Designing a minibinder for a speriolin C-terminal domain-containing protein

The target is a speriolin C-terminal domain-containing protein from the fish group Percomorphaceae. The binder is a helical miniprotein of 91 residues.

Target sequence: MDLEQTVAVLLSKNEQLGQENHLLKSMLGLVKENVELRSKMQSSNTDTLEDITVCSTSVRQATIKGSDRVMGEVAYQLDRRIMSHIFQGHKRLYGFTLLNIPGKIKEVSTHPLTGKVDEGYQLHLIQRHADLMKKLNKVGYKTELHPSFTEFIVNHYGILKERPGESSDQAIDYNNPNFLMKLIMTKAPRELKRDLLVLLTCLCTMADGDRKALLLW

Starting binder: SEEDEDDIEIEKAMFRFMMWMLRRFIRSKNSENEEKFIQVFMEFLSSSGASVLERWLEILTSPEFRKEVGDNSEFIEKLISRIRKLLKRKQ

In silico complex, binder last:
């Protein structure tokens, strides 16, 4: 690698680390906000809780409950859709995460009794994963950032507890990309909007590719 | 400021989503819903600043995009016209 190539690699890595640092700071801010609110509630001081909740975080908590789980659902659905795409034909994806894909590719390519690796299958899955990431990178997905962001969003907001009725107004809205985009822009914290939009656009892109509904139950 | 940087990054993410929307609509060849699509698209652009609108016009008039849209040129000209009207109101 010559000097010009080395400089280009270092500049790209610096930009990536900067973006990751910015997102981590935003996520940390939201965690601190949530911990502070819970601590005030745990102290059982209703008047003190009211003082804390008058700050901007209290308004967010009240409105977020009504729509929070949909934001977690978008992240979760993308996560599972990526797994289903890479590991087609595997029924049990429990424990598979966006962070352990390379390890799981080796695991599913290894015979459970003999320990022999099916190298042809392994290379096939590695290529499928790389091709998918190349596609999603075009719409802003960052392989060093969005896996951790997805885990944060699902953990922070939760997912939908019940499947909406297939023909209900709620199911129609949740399968409408324009509705979900408006929801993110109006309800999500400013610090999370960029990356939630990236996840939504990725989910939309994958739903186009597999020709299935945006949310799968 | 940090808020200005966040706004720029949010606008970039929104731009990518809207580009996906436009390309999907073009691929669908759903000519009967062209006006409805334009209405939705312009609703999203209504809060955009002049620089964002100019970027859309630059892309929609580019040779590369014109090659991509092919037979949809009348639809794209309608969209360009609506964006030009919006841009004029912001100037």
């Amino acid at each position: 690698m010559d000097l010009e190539q080395t400089v280009a690699v270092l500049l790209s890595k610096n930009e990536q680390l900067g973006q990751e640092n910015h997102l981590l700071k935003s996520m940390l801010g939201l965690v601190k906000e949530n911990v502070e609110l819970r601590s005030k509630m745990q102290s059982s001081n209703t008047d003190t809780l009211e003082d804390i909740t008058v700050c901007s975080t209290s308004v967010r908590q009240a409105t977020i409950k009504g729509s929070d789980r949909v934001m977690g659902e978008v992240a979760y659905q993308l996560d599972r859709r990526i797994m289903s795409h890479i590991f087609q034909g595997h029924k049990r994806l429990y424990g598979f995460t966006l962070l352990n894909i390379p390890g799981k590719i080796k695991e599913v390519s290894t015979h459970p009794l003999t320990g022999k690796v099916d190298e042809g299958y392994q290379l096939h899955l590695i290529q499928r994963h790389a091709d998918l990431m190349k596609k999603l990178n075009k719409v802003g997905y960052k392989t060093e950032l969005h896996p951790s962001f997805t885990e944060f969003i699902v953990n922070h907001y939760g997912i939908l507890k019940e499947r909406p009725g297939e023909s209900s107004d709620q199911a129609i809205d949740y399968n409408n990309p324009n509705f979900l985009m408006k929801l993110i822009m109006t309800k999500a914290p400013r610090e999370l909007k960029r990356d939630l939009l990236v996840l939504l656009t990725c989910l939309c892109t994958m739903a186009d590719g597999d020709r299935k509904a945006l949310l799968l139950w | 400021s940090e808020e200005d940087e966040d706004d720029i990054e949010i606008e970039k993410a929104m731009f990518r989503f809207m580009m996906w929307m436009l390309r999907r609509f073009i691929r669908s060849k759903n000519s009967e819903n062209e006006e409805k699509f334009i209405q939705v698209f312009m609703e999203f652009l209504s809060s955009s600043g002049a620089s964002v609108l100019e970027r859309w016009l630059e892309i929609l008039t580019s040779p590369e995009f014109r090659k991509e849209v092919g037979d949809n040129s009348e639809f794209i000209e309608k969209l360009i016209s609506r964006i030009r009207k919006l841009l004029k109101r912001k100037q």

The target's site is almost entirely helical. It combines nonpolar residues (P177, M181, M185, L197, L200, C204) with polar and charged ones (Q19, H22, N178, R190, R194, T201, D208). The binder faces it with helix 1 and part of helix 2.

All structures and changes in binding here are computed, not measured. Each round makes replacements in the template, the best design so far, and is compared with it. Replacements carry forward only where stated.

Round 1. Problem: Would V40E disrupt binding to the target? Solution: No, it is predicted to enhance binding. In binder helix 2, V40 only grazes target N178, whereas the longer, polar glutamate hydrogen-bonds to it. Binder M21 also settles against N178. Giving this amide a partner plausibly explains the gain. V40E enters the template.

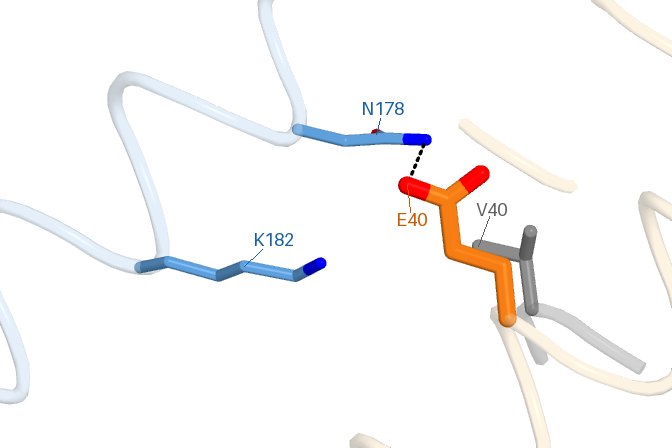
V40E near target N178 and K182, with the old side chain gray, the new one orange and target residues blue. Only one of the repeated predictions is pictured each time, with dashes for its possible hydrogen bonds; the text follows the consensus of the predictions, so the two can differ.

Round 2. Problem: Does the D7W variant still hold onto the target as well as before? Solution: Yes, about as well, by prediction. Binder D7, in helix 1, gives up its salt bridge to target R190, and tryptophan lies against R190 and K193 instead. Binder D6 picks up a bridge to R190, which may compensate.

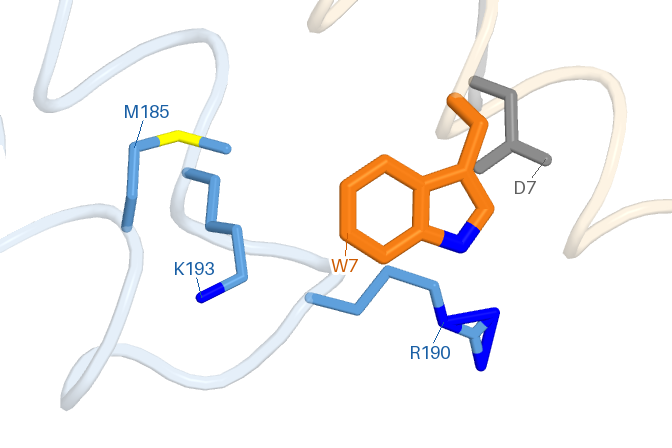
D7W with target M185, R190 and K193.

Round 3. Problem: If the template acquires E2L+A13D+M21Y+E40D, which direction would binding move? Solution: Sharply downward, by prediction, and the binder can no longer be placed reliably. In the template, these positions meet target H22 (E2), R194 and L197 (A13), and N178 (M21 and E40). A charge beside nonpolar L197 could be costly, but no replacement can be singled out.

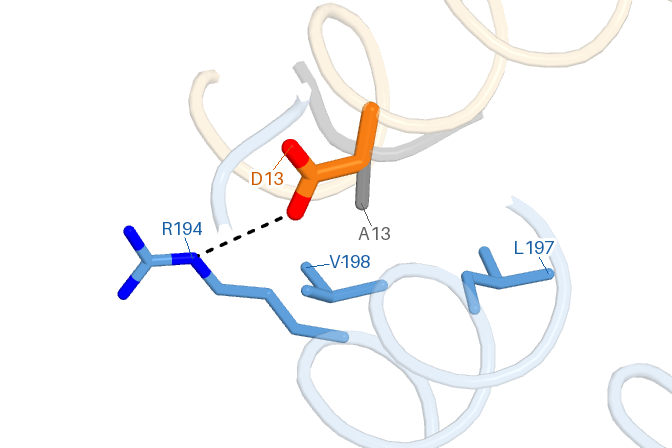
A13D with target R194, L197 and V198.

Round 4. Problem: What would you expect A13L to do to the strength of binding, if anything? Solution: Probably weaken it greatly. Binder A13, midway along helix 1, nestles against target R194 and L197. Leucine keeps these neighbors and adds V198, so lost contacts do not explain the drop. The likely inference is that a larger side chain keeps the helix from seating well.

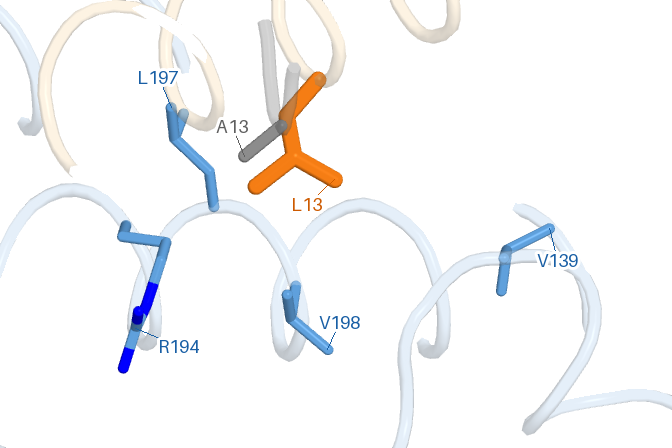
A13L with target V139, R194, L197 and V198.

Round 5. Problem: Does E2K weaken or strengthen the binder's association with the target? Solution: Neither, according to the prediction. At the start of helix 1, binder E2 rests against target H22. Lysine does likewise and hydrogen-bonds to it, so the sign of the charge seems unimportant here.

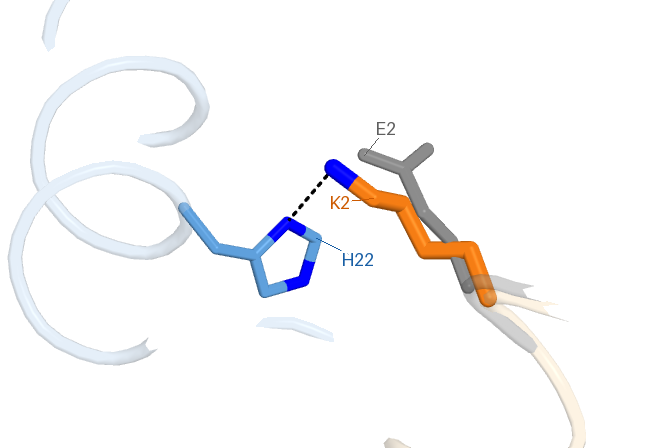
E2K with target H22.

Round 6. Problem: Is F17Q a neutral change as far as binding goes? Solution: No, it is predicted to be beneficial. Binder F17, in helix 1, covers target P177, M181 and L200. Glutamine keeps the last two and hydrogen-bonds to both the side chain and backbone of target T201, while binder M21 takes over at P177. Polar bonding with little lost coverage may be what helps in this template. F17Q is carried forward.

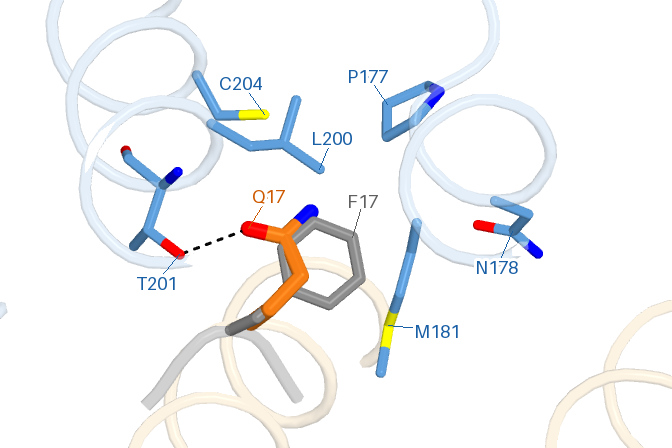
F17Q with target P177, N178, M181, L200, T201 and C204.

Round 7. Problem: Would S28Q disrupt binding? Solution: No, predicted binding looks undisturbed. Neither serine nor glutamine at this point, late in binder helix 1, makes lasting contact with the target.

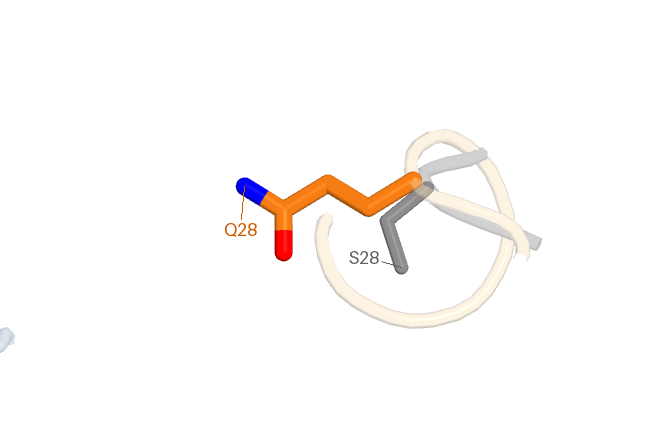
S28Q, with no target residue near enough to draw.

Round 8. Problem: Does the D6E+Q17F+W20V+F44N variant hold on as well as the template? Solution: Yes, and even better, by prediction. Binder E6 keeps the hydrogen bond to target H22 and the salt bridge to R190. The restored F17 trades the T201 bonds for renewed contact with P177. Binder W20 spanned target P177, C204 and D208, hydrogen-bonding to the last; the smaller valine sits against T201.

In helix 2, binder F44 lay against target M181 and K182, whereas asparagine hydrogen-bonds to N178. Binder E9 also gains a hydrogen bond to target Q19. Shedding two bulky rings may improve the fit, but the credit belongs to the set. All four replacements enter the template.

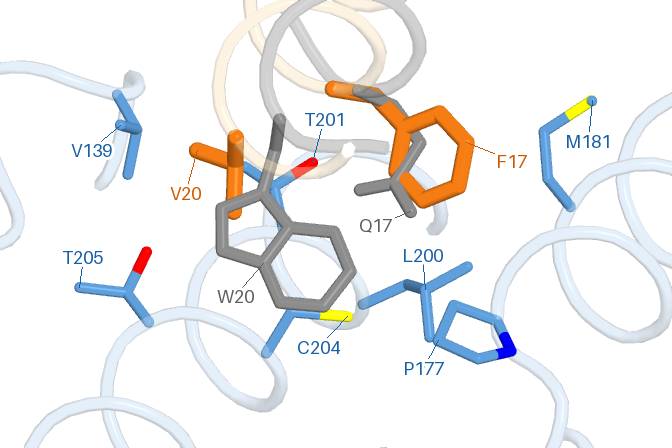
Q17F+W20V with target V139, P177, M181, L200, T201, C204 and T205.

Round 9. Problem: Suppose the template acquires M14W; which way would binding move? Solution: Probably nowhere; it stays flat. Binder M14, in helix 1, touches target M181 and M185. Tryptophan keeps only M181, which suggests that the M185 contact is dispensable and a large nonpolar group is tolerated.

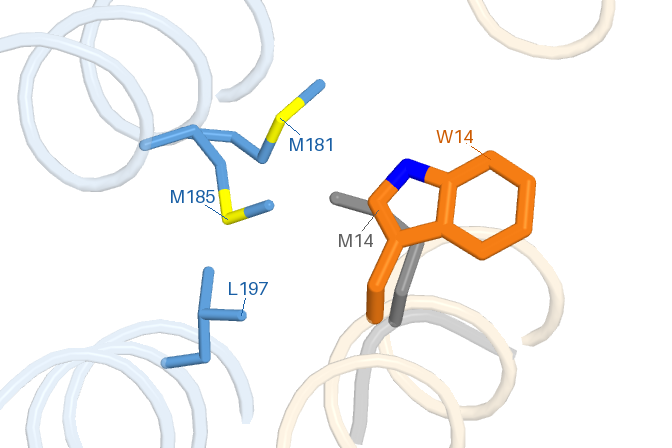
M14W with target M181, M185 and L197.

Round 10. Problem: What effect on binding would you expect from E3L+M14L+R24S+K85E? Solution: Probably none. Binder position 3 loses its backbone hydrogen bond to target R190, and L14 keeps M181 but not M185. Binder R24 leaned against target D208, and serine hydrogen-bonds to it instead. Position 85, in helix 5, stays clear of the target. The effects may be small or may cancel.

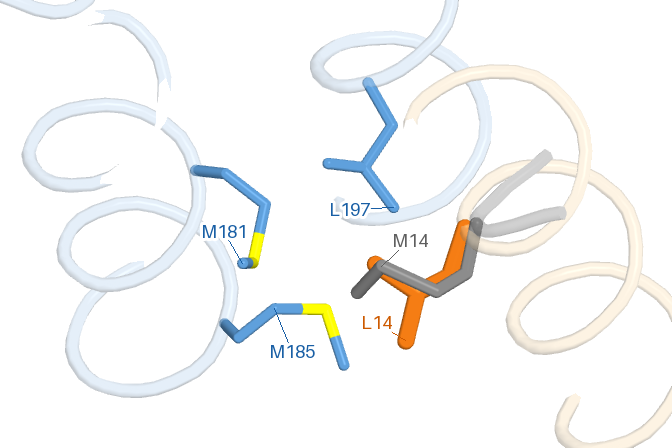
M14L with target M181, M185 and L197.

Round 11. Problem: Does E3L alone weaken or strengthen the association? Solution: It is predicted to do neither. This time the backbone hydrogen bond to target R190 survives, and leucine also brushes that arginine. A bond made through the backbone need not depend on the side chain.

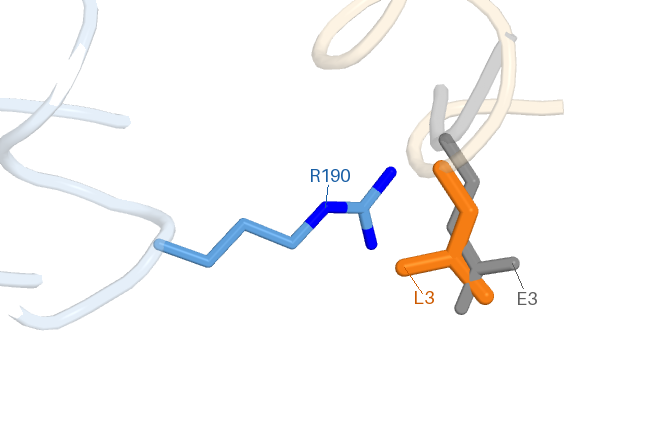
E3L with target R190.

Round 12. Problem: Is R16T neutral for binding? Solution: Yes, neutral by prediction. In binder helix 1, arginine and threonine both touch target V139. That nonpolar neighbor presumably has no use for the positive charge. A new salt bridge from binder E9 to target R194 brings no evident gain.

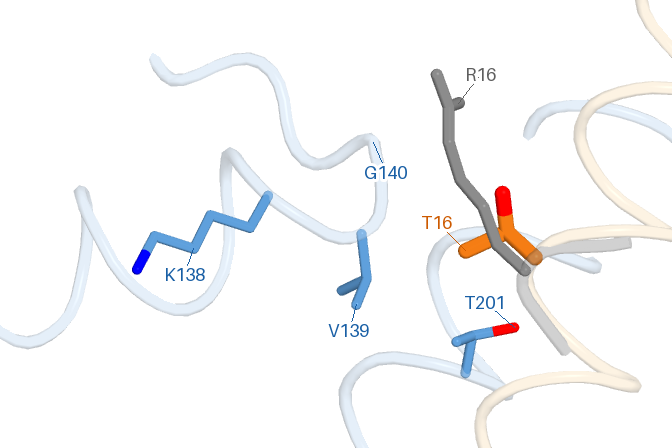
R16T with target K138, V139, G140 and T201.

Round 13. Problem: Would F17A disrupt binding? Solution: No, modelled binding is about the same. The ring's contacts with target P177, M181 and L200 give way to glancing ones with M181, L197 and T201. Binder M18 and V20 gain contacts with target M181 and C204 respectively, perhaps making up the loss.

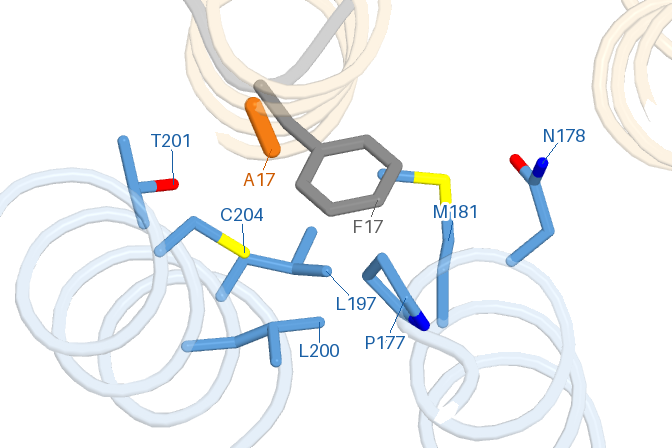
F17A with target P177, N178, M181, L197, L200, T201 and C204.

Round 14. Problem: Does the F17H variant hold on as well as before? Solution: Yes, just as well, in the prediction. Histidine stays against target M181 and L200 and hydrogen-bonds to T201 and the backbone of P177. Bonding to T201 accompanied a gain in round 6, so its value may depend on the side chain or its neighbors.

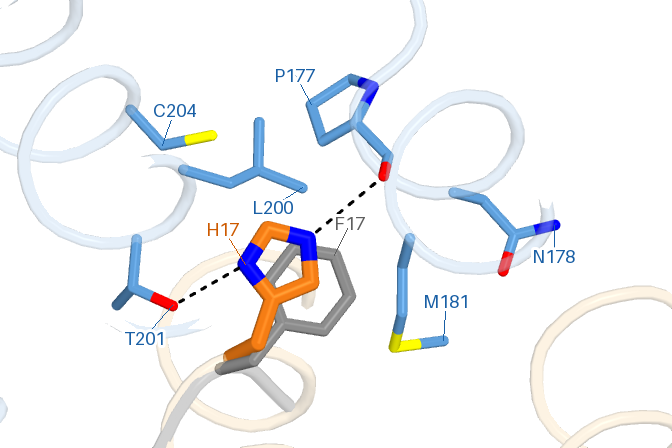
F17H with target P177, N178, M181, L200, T201 and C204.

Round 15. Problem: If the template takes on R27H, where would binding go? Solution: Most likely it stays level. Binder R27, late in helix 1, forms a salt bridge with target D208, which histidine scarcely reaches. This outlying bridge seems to add little, though a new hydrogen bond from binder R24 to the backbone of target C204 may offset its loss.

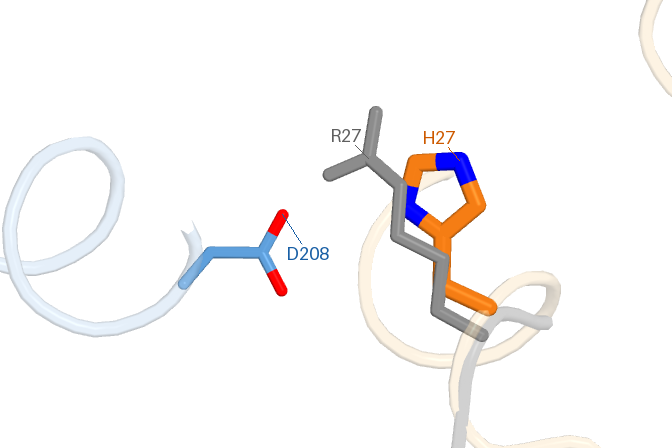
R27H with target D208.

Round 16. Problem: What would you expect M14L+M21R+R24S+A50P to do to binding? Solution: Probably nothing. Binder L14 again keeps only target M181, and S24 hydrogen-bonds to D208. Binder M21 touched target P177 and C204; arginine retains P177, perhaps through its hydrocarbon stem. Position 50, in helix 3, has no lasting target contact before or after.

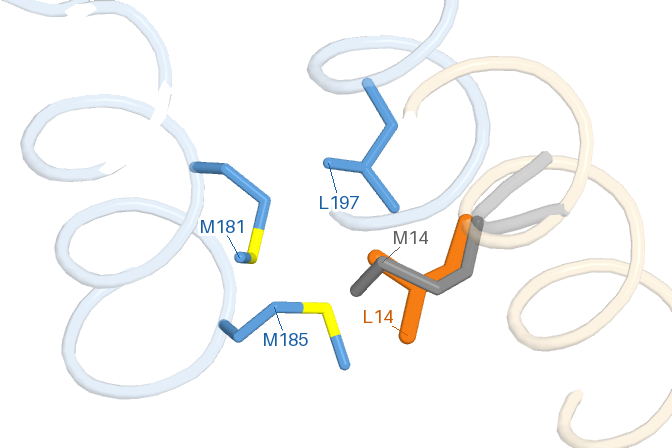
M14L with target M181, M185 and L197.

Round 17. Problem: Does A13W weaken or strengthen the association? Solution: It is predicted to weaken it greatly. Tryptophan keeps target R194, loses L197 and spreads to V139, G140 and V198, while binder E9 stops resting against R194. As with leucine, the added bulk probably spoils a close fit that alanine allows.

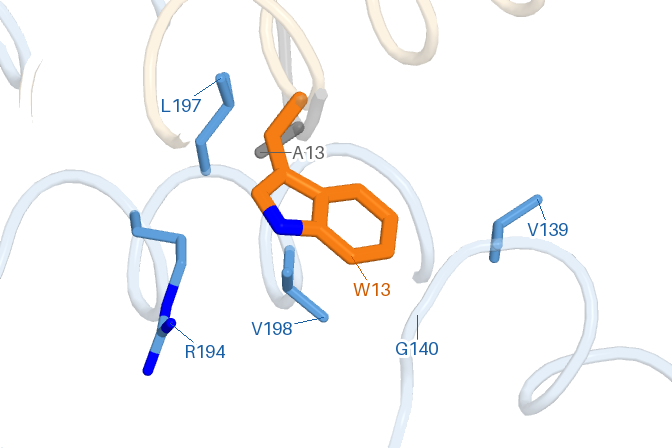
A13W with target V139, G140, R194, L197 and V198.

Round 18. Problem: Is E9W+M14F+M21S+E40L neutral for binding? Solution: No, it is predicted to be highly detrimental. Binder W9 still touches target Q19 and R194 and removes a like charge near E15, but loses the hydrogen bond to Q19. Binder F14 keeps only M181, and S21 exchanges P177 and C204 for a hydrogen bond to N178. Position 40 only skims N178 in both designs. Binder N44 shifts its bond from the N178 side chain to its backbone. Lost polar pairing and nonpolar coverage may both matter, but the causes cannot be separated.

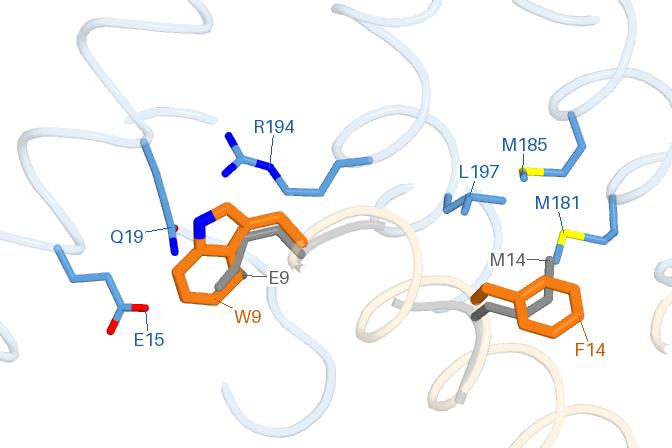
E9W+M14F with target E15, Q19, M181, M185, R194 and L197.

The best design is the template from round 8, which differs from the start by D6E+W20V+V40E+F44N. It is predicted to bind far better than the starting binder, with a confidently modelled interface.

Final binder: SEEDEEDIEIEKAMFRFMMVMLRRFIRSKNSENEEKFIQEFMENLSSSGASVLERWLEILTSPEFRKEVGDNSEFIEKLISRIRKLLKRKQ

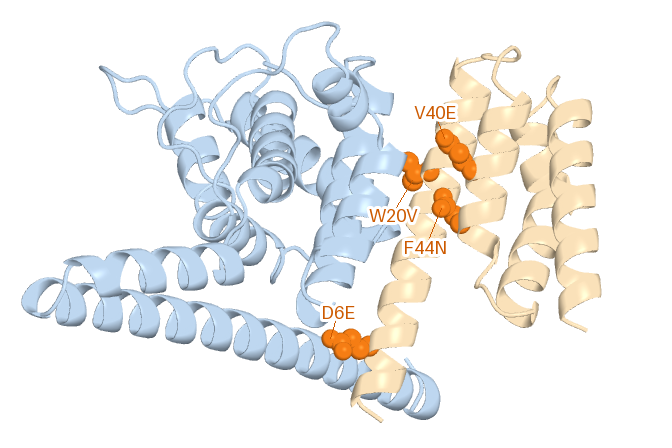
The final complex, with the target pale blue, the binder pale orange and side chains that differ from the start as orange spheres.

What does this target want from a binder? The predictions favor a helix that lies close to target R194 and L197, with a small alanine at binder position 13. Binder I10, M14, F17, V20 and M21 supply nonpolar contact along the target surface from M185 to C204. Position 14 accepts other nonpolar residues, and position 17 tolerates small or polar ones.

The predictions also favor a polar partner for target N178 in binder helix 2: first E40, then N44 in the final design. Binder E6 and D7 pair with target R190, and E9 with Q19, although D7 is replaceable. The benefit of E6, V20 and N44 is seen only as part of a set. The tested changes at binder positions 2, 3, 16, 27 and 28 make little predicted difference.

Above all, avoid bulk at position 13, and be wary of changing positions 21 and 40 together, as both unfavorable combinations do. Extra contacts alone do not ensure stronger predicted binding.